# Designing an antibody against a ketosteroid isomerase family protein

How can a binder cover a surface where acidic side chains lie among greasy ones? Burying hydrocarbon is favorable, but burying a charge without a partner is costly. This is the problem posed by a largely helical site on a ketosteroid isomerase family protein from Alkalicoccobacillus gibsonii.

Target: MSNSELGITFIYPNNCGNSPKTVKLKELYQSLIAGNLDLLIESVDDEVLWTLIGDSQIKGKQNLIDKVESYSLEQIDSLVIKSIITHGKLGSVSGKFTLKEDTRDVHFSTTFLFSSVSSKSKIIEIDTYIIRGSV

Starting antibody Fv: VH: QVQLQQPGTELVNPGASLKMSCKTSGYSFLYRWIHWVKQTPGQGLEWIGAIVMYNGETSYSQKFKGKATLTTDTSSSTAYMQLSSLTSEDSAVYYCARPHFGPRHYWGQGTSVTVSS VL: QIVLTQSPSSLAVSVGEKVTLSCKSSQSRVDWLFGKNYLAWYQQKSGRSPKLLLHWVSTRDSGVPDRFTGSGSGTDFTLTISSVKAEDLAVYYCQQADPYLSTFGGGTKLEIK

Predicted structure:
């Protein structure tokens, strides 16, 4: 268990492995909850497609940045990563978070499609699923 | 220190155009929207529109389409608003701002525009 | 097209009194990820730029005194000043915003007797 510079509790399991994409996804979540978008901006393709499943579809890097900024992720009190799984061009992150002013858990699963298997590849598709509430 | 720097006062003739600046510093606004807001003396805040520094993408209030034109100069980190065909009804304070998105909100000091009659 | 309606349009109170200001939205704006309302409150003193007081309904901006509290959900929101001070003389605005779009209420003018 660790605390971020913003007082956010970040918990990450030891058993996710060390592939380049796994490390990148872990670092991406750490930077986002710290309010730092630099890695996200560097990691996504200009024509990235972000689907908020059951809600909307965000097309393009600028629109993705706008949507992420509108969330003000500094409101997260804790983020628990349950798993990170990567294979070829695919990545998946699942876990849960809570907000500082709300004790309900928000459970999420996000899939990432990378442009190639290379460590320099860009994220070209993101699908995010969320469910609010206790188990 | 984050700043949105605006000129303090502009005096202009009716019928003219005016281009006012909003110079950003101390924070990267490259991928962020800069908003423009009008406030006539004794009245509330009216949203004019917004522009992205990076690519010049704009969003306008319907009321201000044809009146206001937003542009940027990325190399100088400056956003601009041009008001056309000025009348006394355009006399107001004009703010540039990055309004509410959590803790990273900023407002310029405003430009007071007086259209002489 | 979202409309924010504030009430009252003005009021005058004595120092130490409790004040409650209303903001009603024609349409609820709720963040998909967190389920929170996009609603902010600004204070504007004469001759000065608007100053953010609260965002996400109830979260105080840095340096804002705890006598300012926000509440509400859906379309009905309130700003409460628990014990008014002379320095609270201002116009108060509510706002809903997206990155590329902003809507302001008409404002409530608070005067000190």
């Amino acid at each position: 268990m660790s605390n971020s510079e913003l007082g956010i509790t970040f918990i990450y399991p030891n058993n996710c492995g060390n592939s380049p994409k796994t490390v990148k996804l872990k670092e991406l979540y750490q930077s986002l909850i710290a309010g730092n978008l630099d890695l996200l901006i560097e990691s996504v393709d200009d024509e990235v497609l972000w689907t908020l499943i059951g809600d909307s579809q965000i097309k393009g890097k600028q629109n993705l940045i706008d949507k992420v900024e509108s969330y003000s992720l500094e409101q997260i009190d804790s983020l628990v990563i349950k798993s990170i799984i990567t294979h070829g061009k695919l990545g998946s992150v699942s876990g849960k978070f809570t907000l500082k002013e709300d004790t309900r858990d928000v459970h999420f699963s996000t899939t990432f499609l990378f442009s190639s298997v290379s460590s320099k590849s860009k994220i070209i598709e993101i699908d995010t699923y969320i469910i609010r509430g206790s188990v | 220190q984050v700043q949105l720097q605006q000129p303090g006062t502009e005096l202009v003739n009716p019928g003219a155009s005016l281009k006012m600046s909003c110079k950003t510093s101390g924070y990267s606004f490259l991928y962020r929207w800069i908003h423009w807001v009008k406030q006539t003396p004794g009245q509330g805040l009216e949203w004019i529109g917004a522009i992205v520094m990076y690519n010049g993408e704009t969003s306008y209030s319907q009321k201000f389409k044809g009146k206001a034109t937003l542009t940027t100069d990325t190399s100088s980190s400056t956003a601009y608003m041009q008001l056309s065909s000025l009348t006394s009804e355009d006399s107001a304070v004009y703010y540039c701002a990055r309004p509410h998105f959590g803790p990273r909100h900023y407002w310029g000091q405003g430009t007071s525009v007086t259209v002489s009659s | 097209q979202i409309v924010l309606t504030q009430s009252p349009s003005s009021l005058a109170v004595s120092v130490g009194e409790k004040v409650t200001l209303s903001c009603k939205s024609s349409q609820s704006r709720v963040d998909w990820l967190f389920g929170k309302n996009y609603l902010a409150w600004y204070q504007q003193k004469s001759g000065r730029s608007p100053k953010l007081l609260l965002h996400w309904v109830s979260t105080r901006d840095s340096g804002v005194p705890d006598r300012f509290t926000g509440s509400g959900s859906g379309t009905d929101f309130t700003l409460t000043i628990s014990s008014v001070k002379a320095e609270d003389l201002a116009v108060y605005y509510c706002q809903q915003a997206d990155p590329y779009l902003s809507t302001f209420g008409g404002g409530t003018k608070l005067e000190i007797k």

All structures and binding outcomes here are computed, and none is measured in the lab. Antibody residues are marked VH or VL and numbered sequentially along each chain; unmarked residues are the target's.

In the starting model, VH Y31, R32 and W33 lie along the helix bearing Q62, D66 and E69, while VL W32, L33 and F34 cover a hydrophobic patch including Y71 and I130. Each trial alters the current lead, initially this design.

## Trial 1

What does VH Y54->N + VL A97->G do?

Result: The design is expected to be a stronger binder and becomes the current lead. VH Y54, in CDR-H2, only grazes Q62, and the smaller asparagine has no lasting contact. VL position 97 stays off the target with either residue, so the contacts leave the gain unexplained.

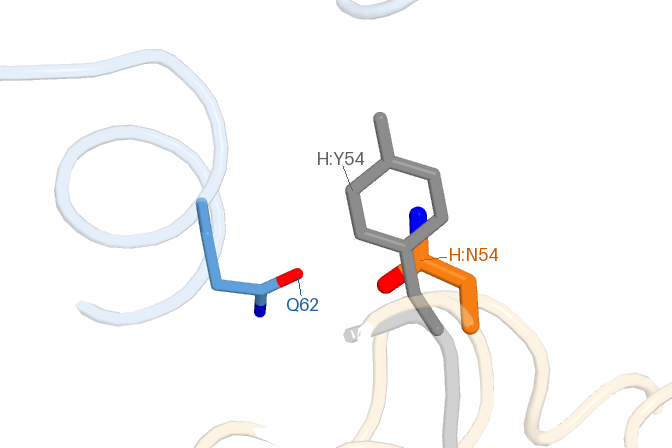
VH Y54->N beside Q62, with the old side chain gray, the new one orange and target residues blue. Each close-up shows one of several predicted models, with close polar atoms joined by dashes; the text goes by what most predictions agree on, which may be fewer bonds.

## Trial 2

How does VH S28->D + VH H105->F + VL Y100->K fare?

Result: The modelled interface improves, and all three changes are carried forward. VL K100 brushes N63 and D66, which the tyrosine did not reach. VH F105 makes no contact, and VH D28 brings a like charge near D38. The unchanged VH F101 gains packing on G35, L37 and L73. That hydrophobic burial may help, but no single change can be credited.

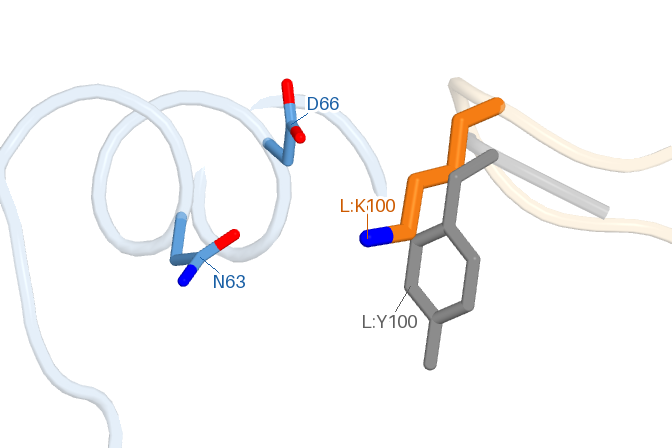
VL Y100->K with N63 and D66.

## Trial 3

What follows from VH E57->G + VL D31->E?

Result: Predicted binding is about the same, so the current lead stays. VH position 57 is off the target before and after. In CDR-L1, the longer glutamate keeps aspartate's charge and its packing against Y71.

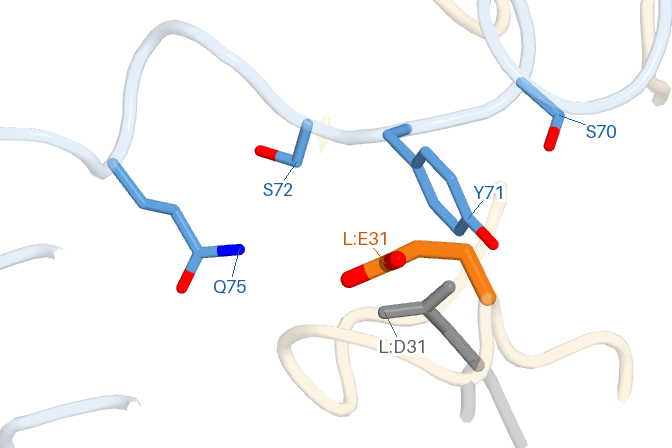
VL D31->E with S70, Y71, S72 and Q75.

## Trial 4

What happens with VH Y27->L + VH Y31->L?

Result: By the model, this design is less likely to bind, and it is dropped. VH position 27 touches nothing either way. VH L31 keeps tyrosine's packing on I41, K61 and Q62 and its backbone hydrogen bond to Q62. A broad ring may cover these neighbors better, though contacts elsewhere also go, including the salt bridge from VH R98 to E69.

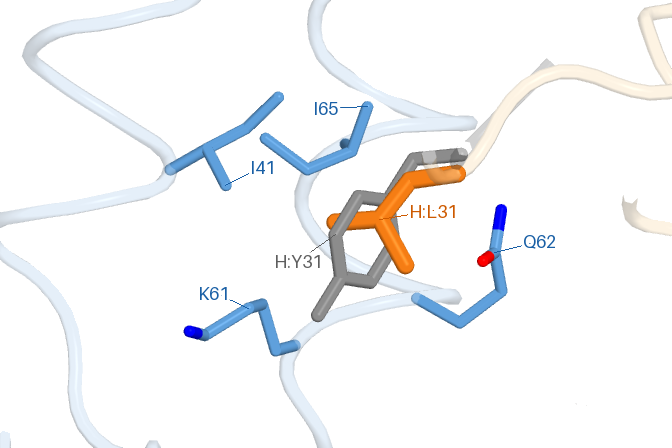
VH Y31->L with I41, K61, Q62 and I65.

## Trial 5

How does the model respond to VH W33->Y + VH P99->N?

Result: The interface is rated much as before, and neither change is kept. Tyrosine, another aromatic hydrogen-bond donor, reproduces tryptophan's packing and bond to D66. VH N99 gives up only proline's glancing contact with E69.

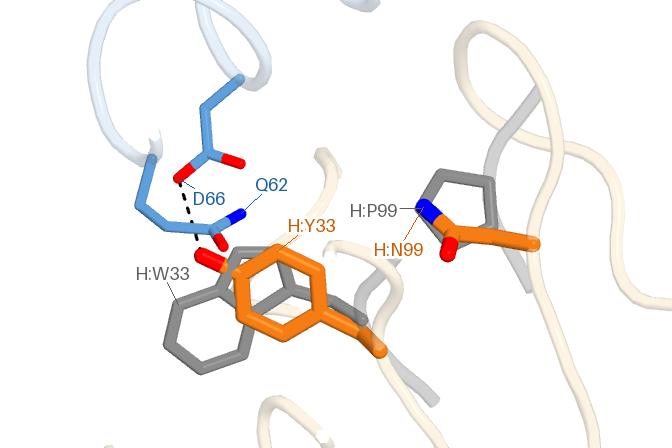
VH W33->Y + VH P99->N with Q62 and D66.

## Trial 6

What does VH E57->R + VH G102->K do?

Result: The modelled interface deteriorates, so the current lead stays. VH R57 gains a hydrogen bond to N63, and VH K102 forms a salt bridge with E74. However, glycine's backbone bond to E69 disappears, as does the bridge from VH R104 to E74. The lysine seems to replace an existing charge partner while disturbing CDR-H3.

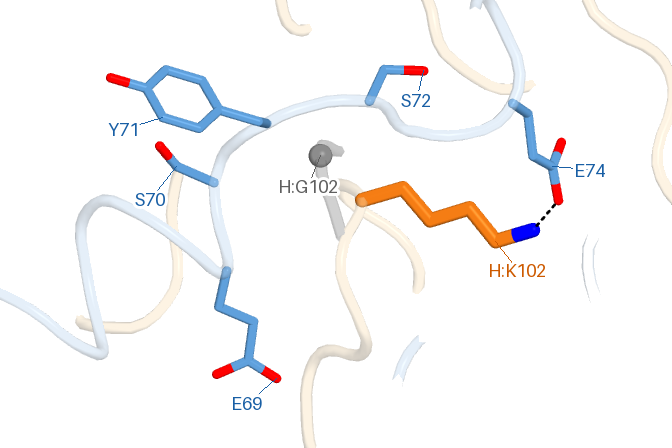
VH G102->K with E69, S70, Y71, S72 and E74.

## Trial 7

How does VH Y27->V + VH D28->Y fare?

Result: Expected binding hardly moves, and the pair is set aside. VH V27 now skims D38. VH Y28 removes the like charge near D38, packs against it and hydrogen-bonds to E42. Losses elsewhere, including VL W32's packing on D55, may offset this better local chemistry.

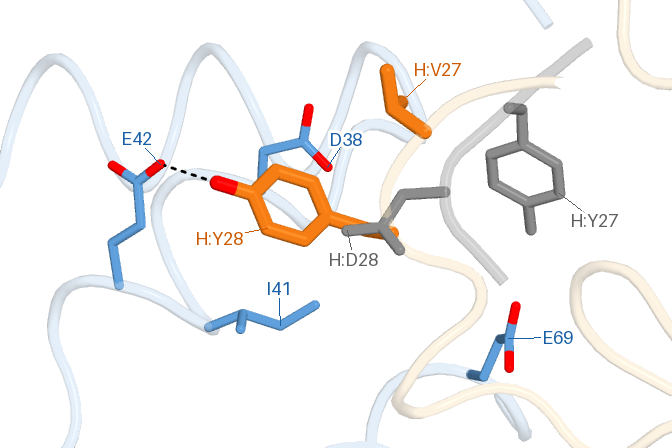
VH D28->Y + VH Y27->V with D38, I41, E42 and E69.

## Trial 8

What follows from VH Y27->W + VH Y31->M + VH F101->M?

Result: A weaker binder is expected, and the changes are discarded. VH W27 reaches the target only lightly, around G35. VH M31 keeps tyrosine's contacts and adds I65, while VH M101 loses phenylalanine's packing on L37. Flexible chains may fill these spaces less well than rigid rings, but neither replacement is tested alone.

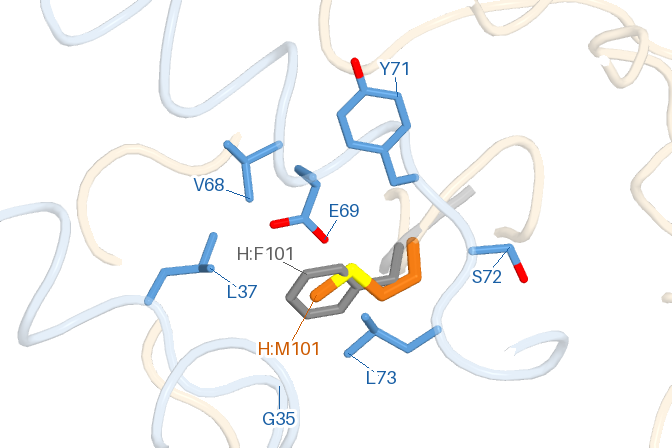
VH F101->M with G35, L37, V68, E69 and L73.

## Trial 9

What happens with VH Y31->R + VH G102->A?

Result: The model makes this design far less likely to bind, so the current lead stays. VH R31 packs on I41 and I65 but sets a positive charge near K61, where tyrosine was neutral. VH A102 keeps the backbone bond to E69 and adds packing on S70. Repulsion from K61 is a plausible cause, though the methyl group could contribute.

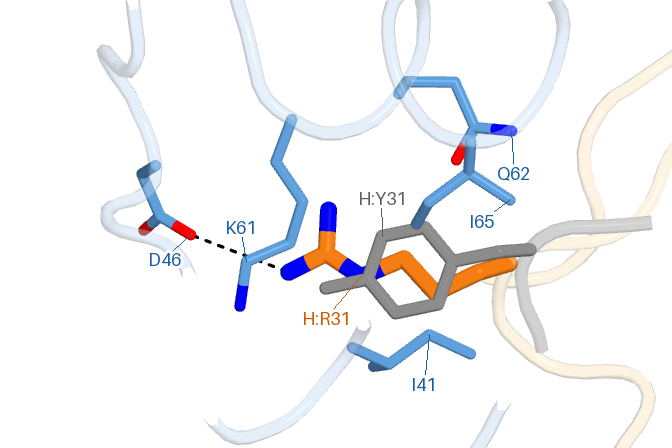
VH Y31->R with I41, D46, K61, Q62 and I65.

## Trial 10

How does the model respond to VH Y27->N + VH G102->S?

Result: The predicted interface is about as good as before, and the pair is not kept. VH N27 picks up a faint contact with D38. VH S102 preserves the backbone bond to E69, packs on S70 and adds a backbone bond to S72. A small side chain apparently fits here.

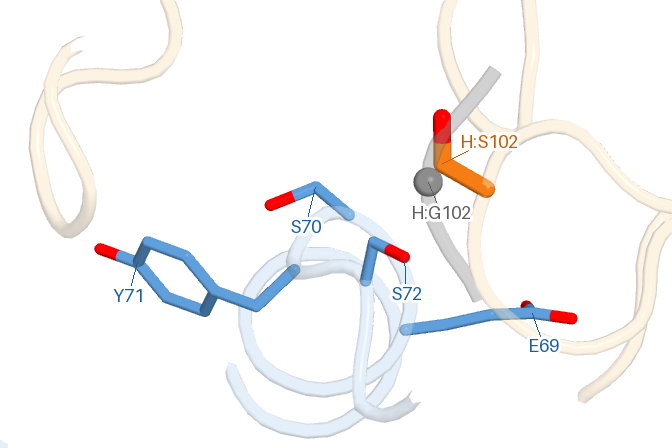
VH G102->S with E69, S70, Y71 and S72.

## Trial 11

What does VH Y31->D + VH P99->T + VH G102->S do?

Result: This is expected to be a much weaker binder, and it is dropped. The model cannot place the antibody reliably, so the new contacts are unknown. VH S102 and another replacement of VH P99 were tolerated earlier, which casts suspicion on VH D31: a short, charged group is a poor substitute for a ring lying on I41.

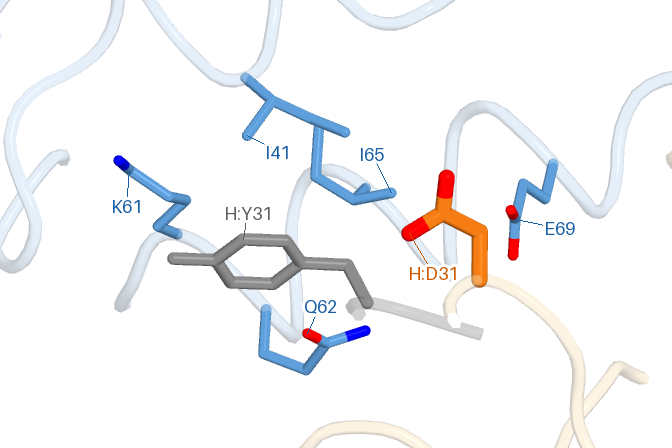
VH Y31->D with I41, K61, Q62, I65 and E69.

## Trial 12

How does VH P103->L + VL G97->A fare?

Result: Predicted binding is essentially unchanged, and the current lead stays. Leucine reaches S70, which proline did not. VL A97 restores the starting residue and still touches nothing, hinting that glycine there is not essential.

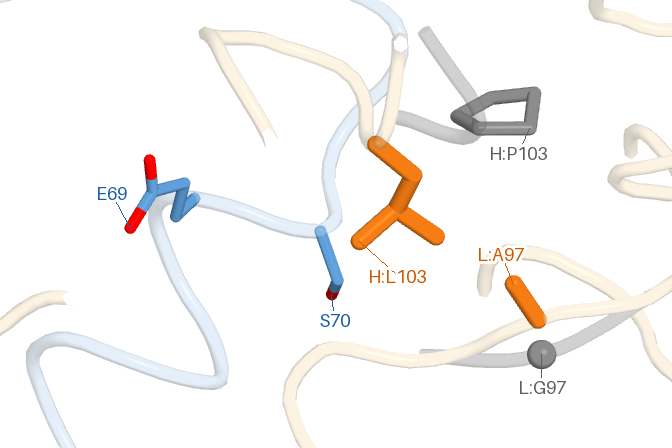
VH P103->L + VL G97->A with E69 and S70.

## Trial 13

What follows from VH R32->K + VH H100->D?

Result: The design is about as likely to bind, by the model, and is set aside. Lysine keeps arginine's salt bridge to E69 but loses its packing on L37. VH D100 drops histidine's light contacts with M1 and E69. Retaining the positive charge may be what matters at VH position 32.

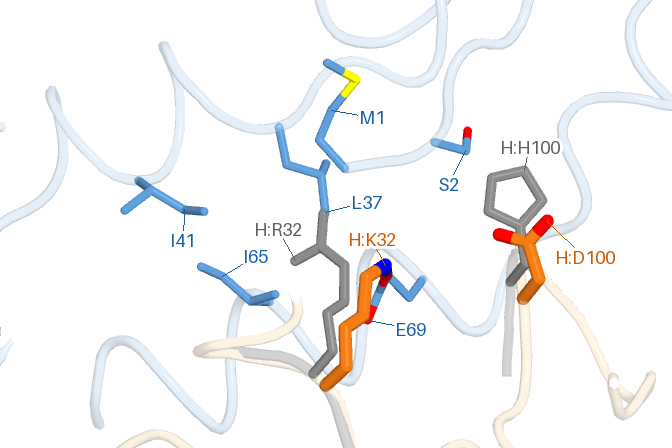
VH R32->K + VH H100->D with M1, S2, L37, I41, I65 and E69.

## Trial 14

What happens with VH M53->S + VL P99->V?

Result: The modelled interface improves, making this the current lead. VH position 53 has no lasting contact before or after. In CDR-L3, valine packs on D66 and E69, where proline lay on D66 and S70. VH V52 and N54 also engage Q62, but they do so in trial 13 without benefit. Valine may fit the helix better, though its effect is not isolated.

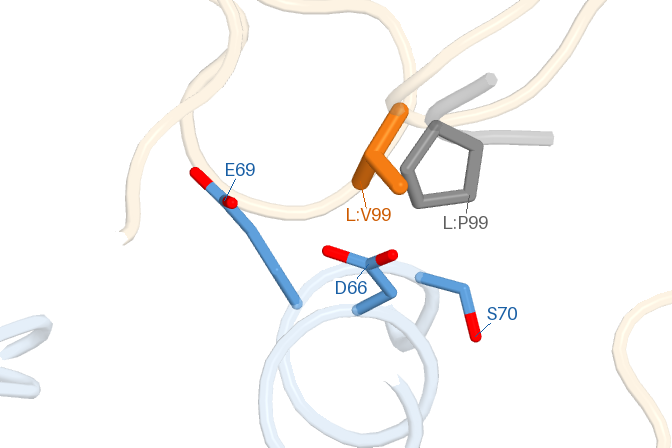
VL P99->V with D66, E69 and S70.

## What this target wants

The best design comes from trial 14 and combines the changes of trials 1, 2 and 14. It has a confidently modelled interface and is expected to be a far stronger binder than the start.

Final design: VH: QVQLQQPGTELVNPGASLKMSCKTSGYDFLYRWIHWVKQTPGQGLEWIGAIVSNNGETSYSQKFKGKATLTTDTSSSTAYMQLSSLTSEDSAVYYCARPHFGPRFYWGQGTSVTVSS VL: QIVLTQSPSSLAVSVGEKVTLSCKSSQSRVDWLFGKNYLAWYQQKSGRSPKLLLHWVSTRDSGVPDRFTGSGSGTDFTLTISSVKAEDLAVYYCQQGDVKLSTFGGGTKLEIK

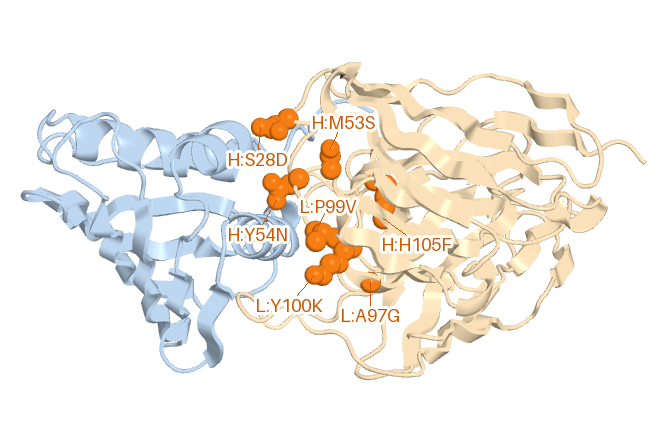
The final complex, with the target pale blue, the binder pale orange and side chains differing from the start as orange spheres.

The predictions favor tyrosine at VH 31, against I41, K61 and I65. Every design replacing it fares worse, especially with a charged residue, although each also carries other changes. They favor a positive side chain at VH 32 for E69 and an aromatic hydrogen-bond donor at VH 33 for D66. In CDR-H3, the best model has VH F101 on L37, V68 and L73, a small residue at VH 102 bonding to the backbone of E69, and VH R104 paired with E74.

On the light chain, VL V99 rests on the helix. VL W32, L33 and F34 cover the hydrophobic patch formed by L52, Y71, I76, L99 and I130, though no trial tests alternatives to these three.

The predictions argue against charge at VH 31, a long side chain at VH 102, and assuming that a new hydrogen bond or salt bridge helps without checking what it displaces.